Designing a minibinder against a DUF1697 protein

The target is a DUF1697 domain-containing protein from Colwelliaceae, possibly just one domain of it: MSIYISLLRGINVSGQKKVNMKELQSLYETLGLKQVSTYIQSGNVIFSCTDKSSVELSALIEAAISKYFGFDVPVLVLSETALNKALKQLPFDNISVTEQGSQVIFSFLSGVVNTKDMVLLDSYLTAGEELESSVDSNDSSNAQVIYLHCPNGYGKTKLSNTFLEKKLDVTATSRNLKTVVKLCKLAKECHS

The starting design is a 63-residue minibinder: MVDYNKLTPIEKEVYVKVLEIYEIQGYGKYSKAAVKKTIREVFLELKGEAGAKAVDAVFEAMQ

Structure prediction before any mutation:
């Protein structure tokens, strides 16, 4: 039994792609997923599963959402281990989760990005912003997470999720540090 | 209600940024006017006057 977190993209915003969280939980349970819980309207869902990979789960959940809700929602599935590793490797020091957590953005990649390509983003940093990539233990030239510290807020950054996707030719799903910390805690609670 | 398929390519980029602000930062943290002003400055820097006009058009469509 392994713990996973799925991150839905583009739901419940601006009156579009409305997804009721209780219905979403029931849909996951219908798929045979266990210990299902949701966190906030952006569609962060924790669950346990056996016998399926993150890629298989992503495809399974996307298909079920399309059939049930009638619109397409990209779904990224992370293992608890991958999420904990992303949090542990946060490269910014002296961040208060409570006061500054909304200024730190994790962009989880559906594929990998060559870390040397991060230089393409340097000219888009504004004063006070920091941008780093994760390091793959098997190949230090590959990244699976991009970290952004935007002390003036996400609205002022040029380095938004879709901008990163376009510049790096990659698919990504982004959440702030407060959400990531909460999801790690909720996933840990599934073991008790 | 915004019809995404009728947006220009620049307007689509603006609209997605607005949705990302709500998804990542949370609904209601910033006023709609403050969000518009902020991203208008960003798109002016990125795309010039065409970017700023695209922000105006998207926010008008969202009303």
């Amino acid at each position: 039994m392994s713990i996973y977190i799925s991150l839905l993209r583009g739901i419940n915003v601006s009156g579009q792609k409305k997804v009721n969280m209780k219905e979403l939980q029931s849909l996951y349970e219908t798929l045979g997923l266990k210990q299902v819980s949701t966190y906030i309207q952006s569609g962060n869902v924790i669950f346990s599963c056996t016998d399926k990979s993150s890629v298989e789960l992503s495809a399974l959940i996307e298909a079920a959402i399309s059939k049930y809700f009638g619109f397409d929602v990209p779904v990224l599935v992370l293992s608890e281990t991958a999420l904990n590793k992303a949090l542990k490797q946060l490269p910014f020091d002296n961040i208060s989760v409570t006061e500054q957590g909304s200024q730190v953005i994790f962009s989880f990649l559906s594929g990998v990005v060559n870390t040397k390509d991060m230089v393409l983003l340097d000219s888009y940093l504004t004063a006070g912003e920091e941008l780093e990539s994760s390091v793959d233990s098997n190949d230090s030239s590959n990244a699976q997470v991009i970290y952004l510290h935007c002390p003036n807020g996400y609205g002022k950054t040029k380095l938004s999720n879709t901008f990163l996707e376009k510049k790096l030719d990659v698919t990504a799903t982004s959440r702030n540090l407060k959400t990531v910390v909460k999801l790690c805690k909720l996933a840990k609670e599934c073991h008790s | 209600m915004v019809d995404y398929n009728k947006l220009t390519p620049i307007e689509k980029e603006v609209y997605v940024k607005v949705l990302e602000i709500y998804e990542i930062q949370g609904y209601g943290k910033y006023s709609k006017a403050a969000v518009k002003k902020t991203i208008r400055e960003v798109f002016l820097e990125l795309k010039g006057e065409a970017g700023a006009k695209a922000v105006d058009a998207v926010f008008e469509a969202m009303q």

The site is made largely of target loops, around R9 to Q16 and Y154 to S160, with helical T162 and the strand from S174 to N176. The binder's first helix supplies most of the contacts, and its second lies near target K156 and K158. All structures and changes in binding here are predicted, and none is measured. Each mutant carries one mutation in the binder and is compared with the reference, the best design so far.

1. Would swapping the reference for the K17M mutant improve binding? Prediction: no, a setback. In the first helix, K17 hydrogen bonds to the backbone of target Y154 and T157 and rests against G155 and S160. Methionine touches target Q41 instead, and the binder docks differently. It has similar reach but no amine for backbone carbonyls, so the loop probably loses an anchor.

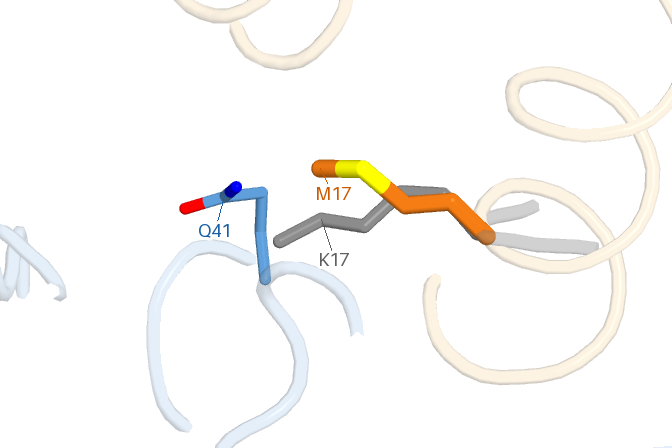
K17M near target Q41, with the old binder laid onto the new pose and the old side chain gray, the new one orange and the target blue. Dashes in these pictures mark polar contacts in a single prediction; the text goes by what most predictions agree on, which may be fewer bonds.

2. Does L19M make a better or a worse binder? Prediction: a better one. Both side chains lie against target V13 from the first helix. Flexible methionine may fit that valine more comfortably, but the contacts do not explain the gain, and some disappear elsewhere, including the packing of binder E45 against target K158. L19M is carried into the reference.

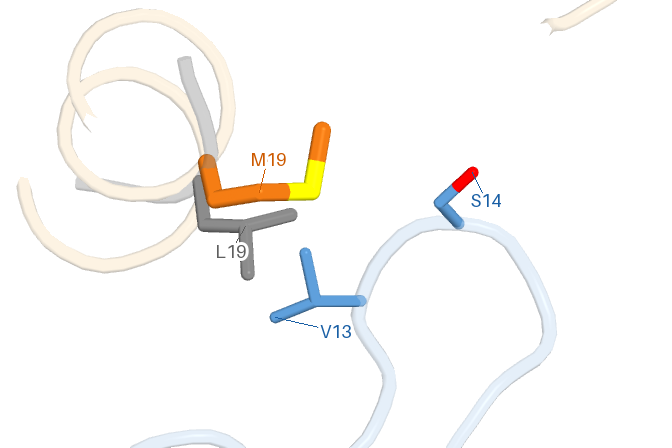
L19M beside target V13 and S14.

3. How does the L46E mutant fare against the reference? Prediction: about equally. L46, in the second helix, has no consistent target contact by now, and glutamate only grazes target K158. Opposite charges on an exposed edge often gain little, since water already satisfies both. L46 stays.

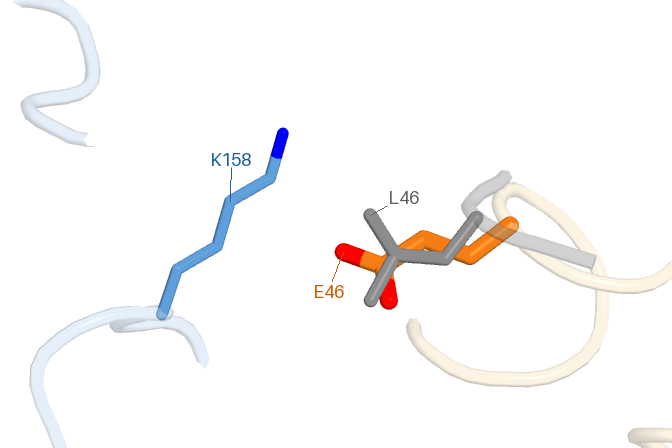
L46E beside target K158.

4. True or false: V16L changes binding very little. Prediction: true. V16, in the first helix, sits against target T162, which the larger leucine only brushes, while binder E20 regains a hydrogen bond to the backbone of target N161. Extra bulk seems to buy nothing here, and V16 stays.

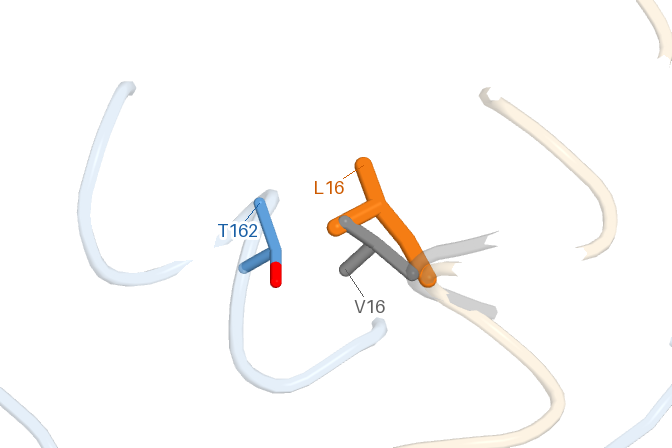
V16L beside target T162.

5. Would replacing the reference with the I24R mutant improve binding? Prediction: no, a large setback. I24, late in the first helix, nestles among target I105, Y154, S174 and R175, and its backbone hydrogen bonds to N176. The mutant has no reliable docking arrangement. A long, positive side chain probably suits neither the nonpolar surfaces of I105 and Y154 nor the nearby charge of R175.

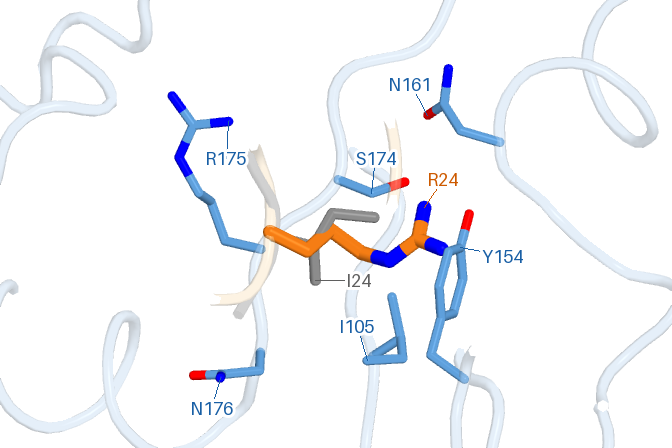
I24R laid onto the earlier design's pose, among target I105, Y154, S174, R175 and N176.

6. Is the binder better or worse with E45F? Prediction: better. E45, in the second helix, holds no lasting contact in the reference, whereas phenylalanine settles against target K156 and T157. The ring plausibly covers the hydrocarbon parts of those polar residues. Near the binder's tail, M62 and Q63 gain hydrogen bonds to target G15 and S14, while binder V2 and I24 lose theirs to target Q16 and N176. E45F joins the reference.

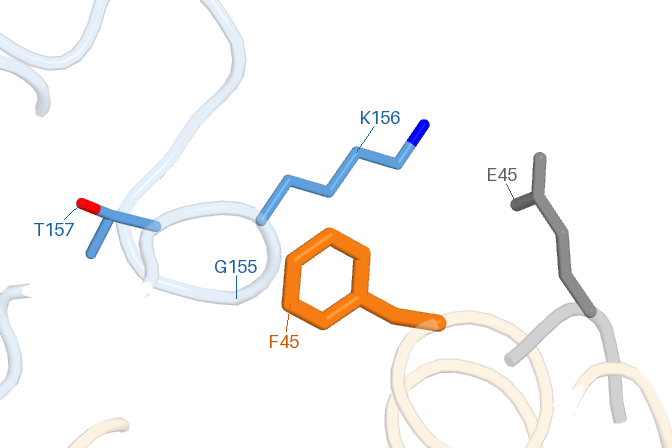
E45F near target G155, K156 and T157, with the old binder laid onto the new pose.

7. How does E20D compare with the reference? Prediction: it fares worse. From the first helix, E20 hydrogen bonds to target Y154 and to both the side chain and backbone of T162, and leans on N161. Aspartate still touches Y154, but bonds to the backbone of target G155 instead. The charge is unchanged, so the likely problem is reach: one carbon shorter, it misses T162.

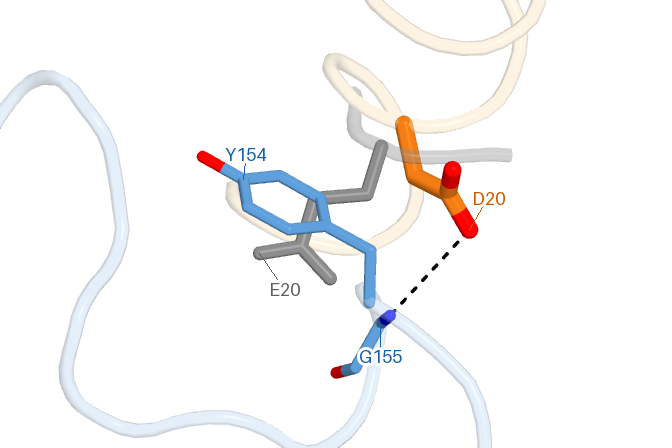
E20D near target Y154 and G155, with the old binder laid onto the new pose.

8. True or false: K17Q makes little difference to binding. Prediction: false; binding deteriorates. The hydrogen bonds from K17 to the backbone of target Y154 and T157 vanish, and glutamine meets target I40 in a different pose. Glutamine can donate hydrogen bonds, so polarity alone seems insufficient without lysine's length and charge.

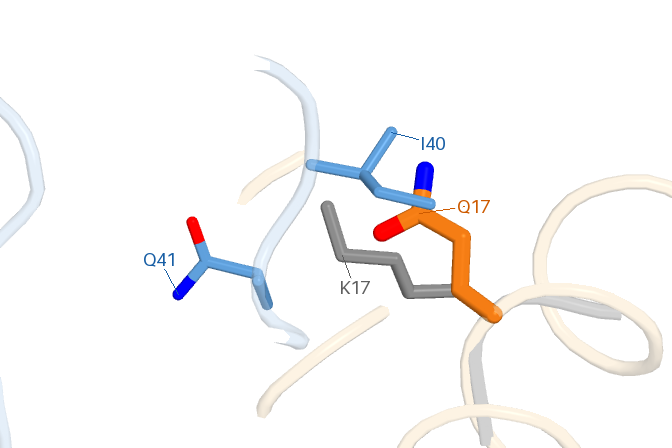
K17Q near target I40 and Q41, with the old binder laid onto the new pose.

9. Would trading the reference for the K17A mutant improve binding? Prediction: no, a severe setback. Alanine lacks both the amine that bonds to the target's Y154 loop and the chain that lies along it, and no convincing complex emerges. Together, the substitutions at this position suggest that lysine helps fix where the whole binder sits.

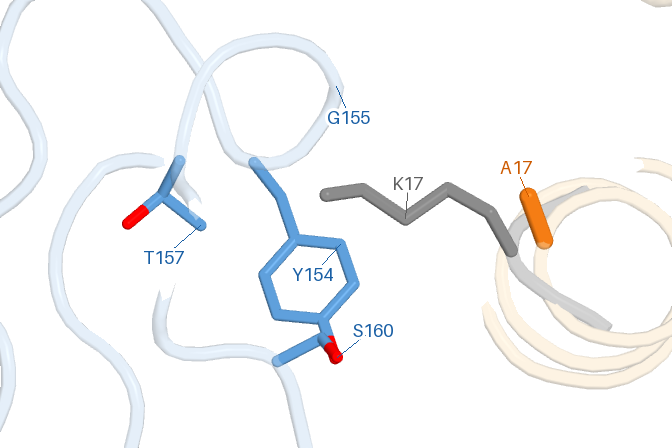
K17A laid onto the earlier design's pose, near target Y154, G155, T157 and S160.

10. Does I21M give a better or a worse binder? Prediction: neither; it stays comparable. I21, in the first helix, covers target Y154 and G155, and methionine keeps only the tyrosine contact. Either nonpolar side chain seems adequate against that ring. The reference keeps I21.

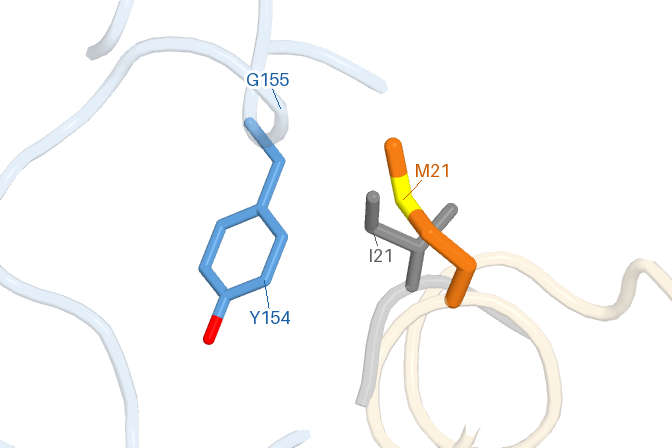
I21M beside target Y154 and G155.

11. How does the F45N mutant fare? Prediction: worse than the reference. Small, polar asparagine finds no stable contact where phenylalanine lay against target K156 and T157, and the pose shifts. The hydrogen bonds of binder M62 and Q63 go, and those of binder V2 and I24 return, much as with glutamate here. This supports the idea that the position benefits from a broad nonpolar surface.

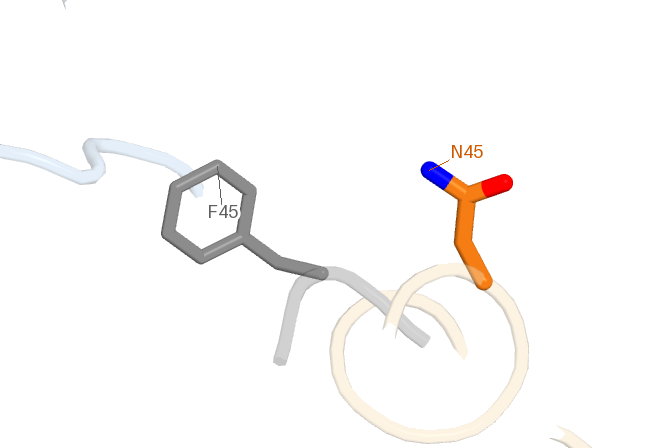
F45N with the old binder laid onto the new pose and no target residue close enough to be drawn.

12. True or false: E23L leaves binding nearly unchanged. Prediction: false; binding deteriorates sharply. E23, in the first helix, forms a salt bridge with target R175, hydrogen bonds to the backbone of G10 and lies against R9. With leucine, the binder's placement becomes uncertain. A pocket of arginines and backbone donors probably needs a carboxylate, and leucine offers it neither charge nor an acceptor.

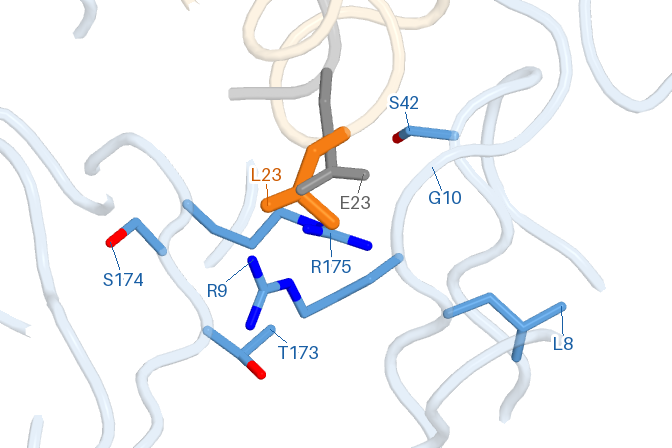
E23L laid onto the earlier design's pose, among target R9, G10, S42 and R175.

13. Would the Q63E mutant bind more strongly than the reference? Prediction: no, a major setback. Q63, the binder's last residue, hydrogen bonds to target S14, whereas glutamate keeps no regular contact. Farther away, binder K17 loses its hold on target Y154, and binder I21 leaves target G155. Those losses may matter more than the terminal bond, though the contacts do not show why a new charge at the tail causes them.

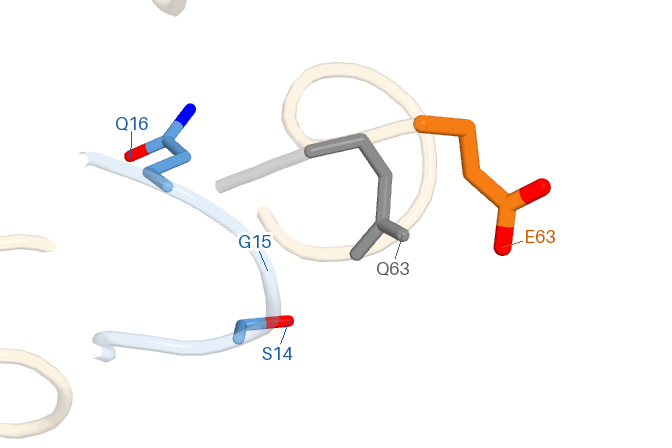
Q63E near target S14, G15 and Q16.

14. For better or worse, what does G28E do to the binder? Prediction: it makes it better. G28, in the loop after the first helix, has no persistent target contact. Glutamate reaches target Q41, resting against it and hydrogen bonding to its backbone, which probably adds a foothold. Binder M19 now touches target S14, while binder M62 and Q63 lose contact with that serine, so the Q63 bond appears dispensable. G28E is carried into the reference.

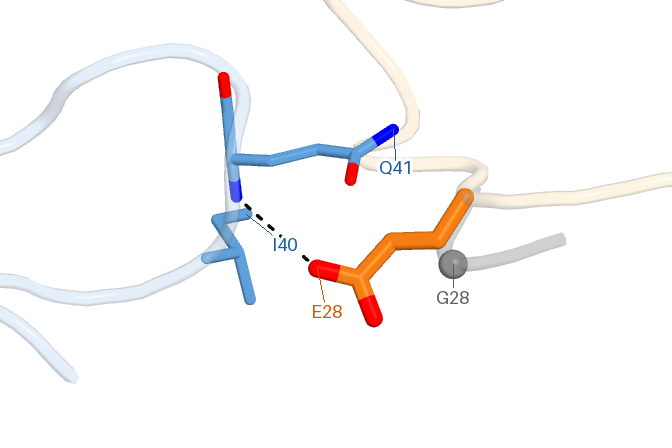
G28E beside target I40 and Q41.

15. How does M19A stand against the reference? Prediction: it fares far worse. Methionine spans target V13 and S14, while alanine touches only V13. Binder Y22 also leaves that valine, and binder K17 loses target Y154. New contacts, including a salt bridge from binder E23 to target R9, evidently do not compensate. A sizeable nonpolar side chain seems necessary to seat the helix against this loop.

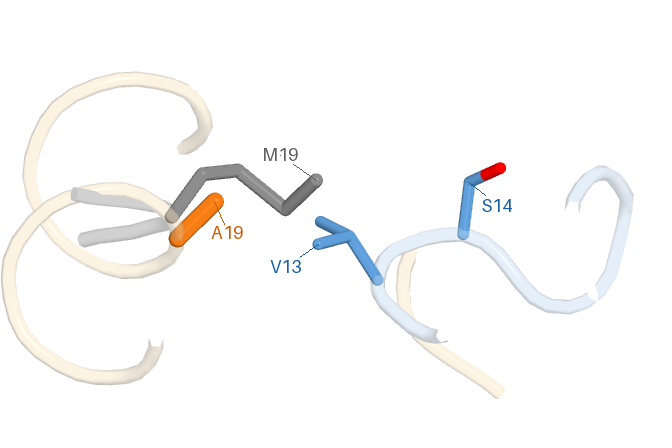
M19A beside target V13 and S14.

16. True or false: E20F hardly alters binding. Prediction: false; binding deteriorates greatly. The hydrogen bonds from E20 to target Y154 and T162 disappear, and the ring lodges against target I105, T157 and S160. The pose shifts, taking binder K17 off target Y154 and binder M19 off target S14. As with aspartate, the result suggests that this site needs an acceptor at glutamate's distance, for which extra packing is no substitute.

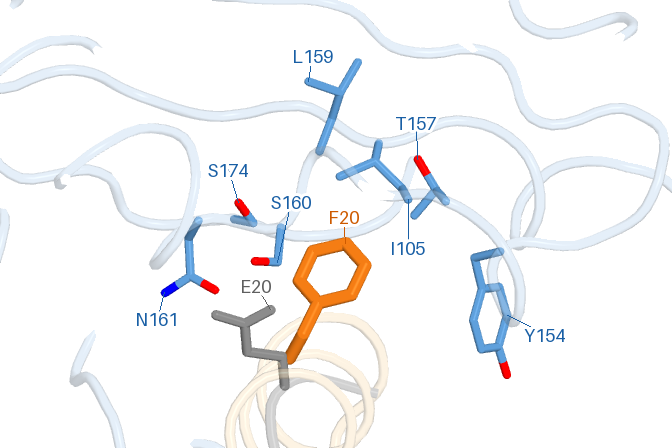
E20F among target I105, Y154, T157, S160 and N161.

The best design overall carries L19M, E45F and G28E. It is predicted to bind far better than the starting design, and its modelled interface is confident: MVDYNKLTPIEKEVYVKVMEIYEIQGYEKYSKAAVKKTIREVFLFLKGEAGAKAVDAVFEAMQ

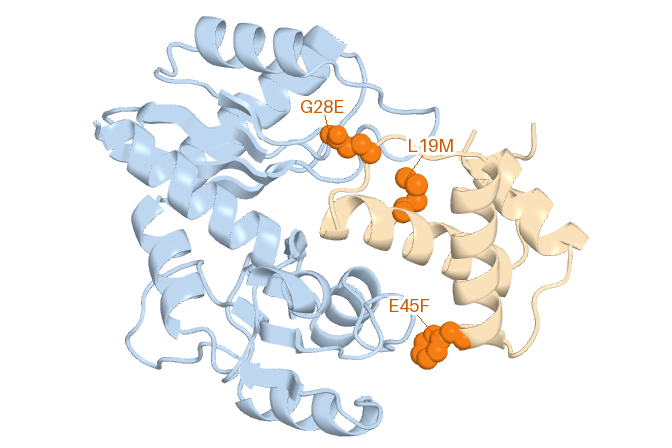
The final complex, with the target pale blue, the binder pale orange and the side chains that differ from the start as orange spheres.

What does this target want from a binder? The predictions favor a first helix with precisely placed charges: lysine at 17 for the backbone of target Y154 and T157, glutamate at 20 for target Y154 and T162, and glutamate at 23 for target R175 and G10. Alongside them they favor nonpolar packing, with methionine at 19 against target V13 and S14 and isoleucine at 24 against target I105 and Y154. Beyond that helix, they favor glutamate at 28 for target Q41 and phenylalanine at 45 across target K156 to K158.

Binder positions 16, 21 and 46 tolerate the substitutions tried, without predicted gain. The predictions argue against removing the charges at 17, 20 or 23, shortening the acid at 20, shrinking 19 to alanine, placing arginine at 24 or a small polar residue at 45, and ending the chain with glutamate.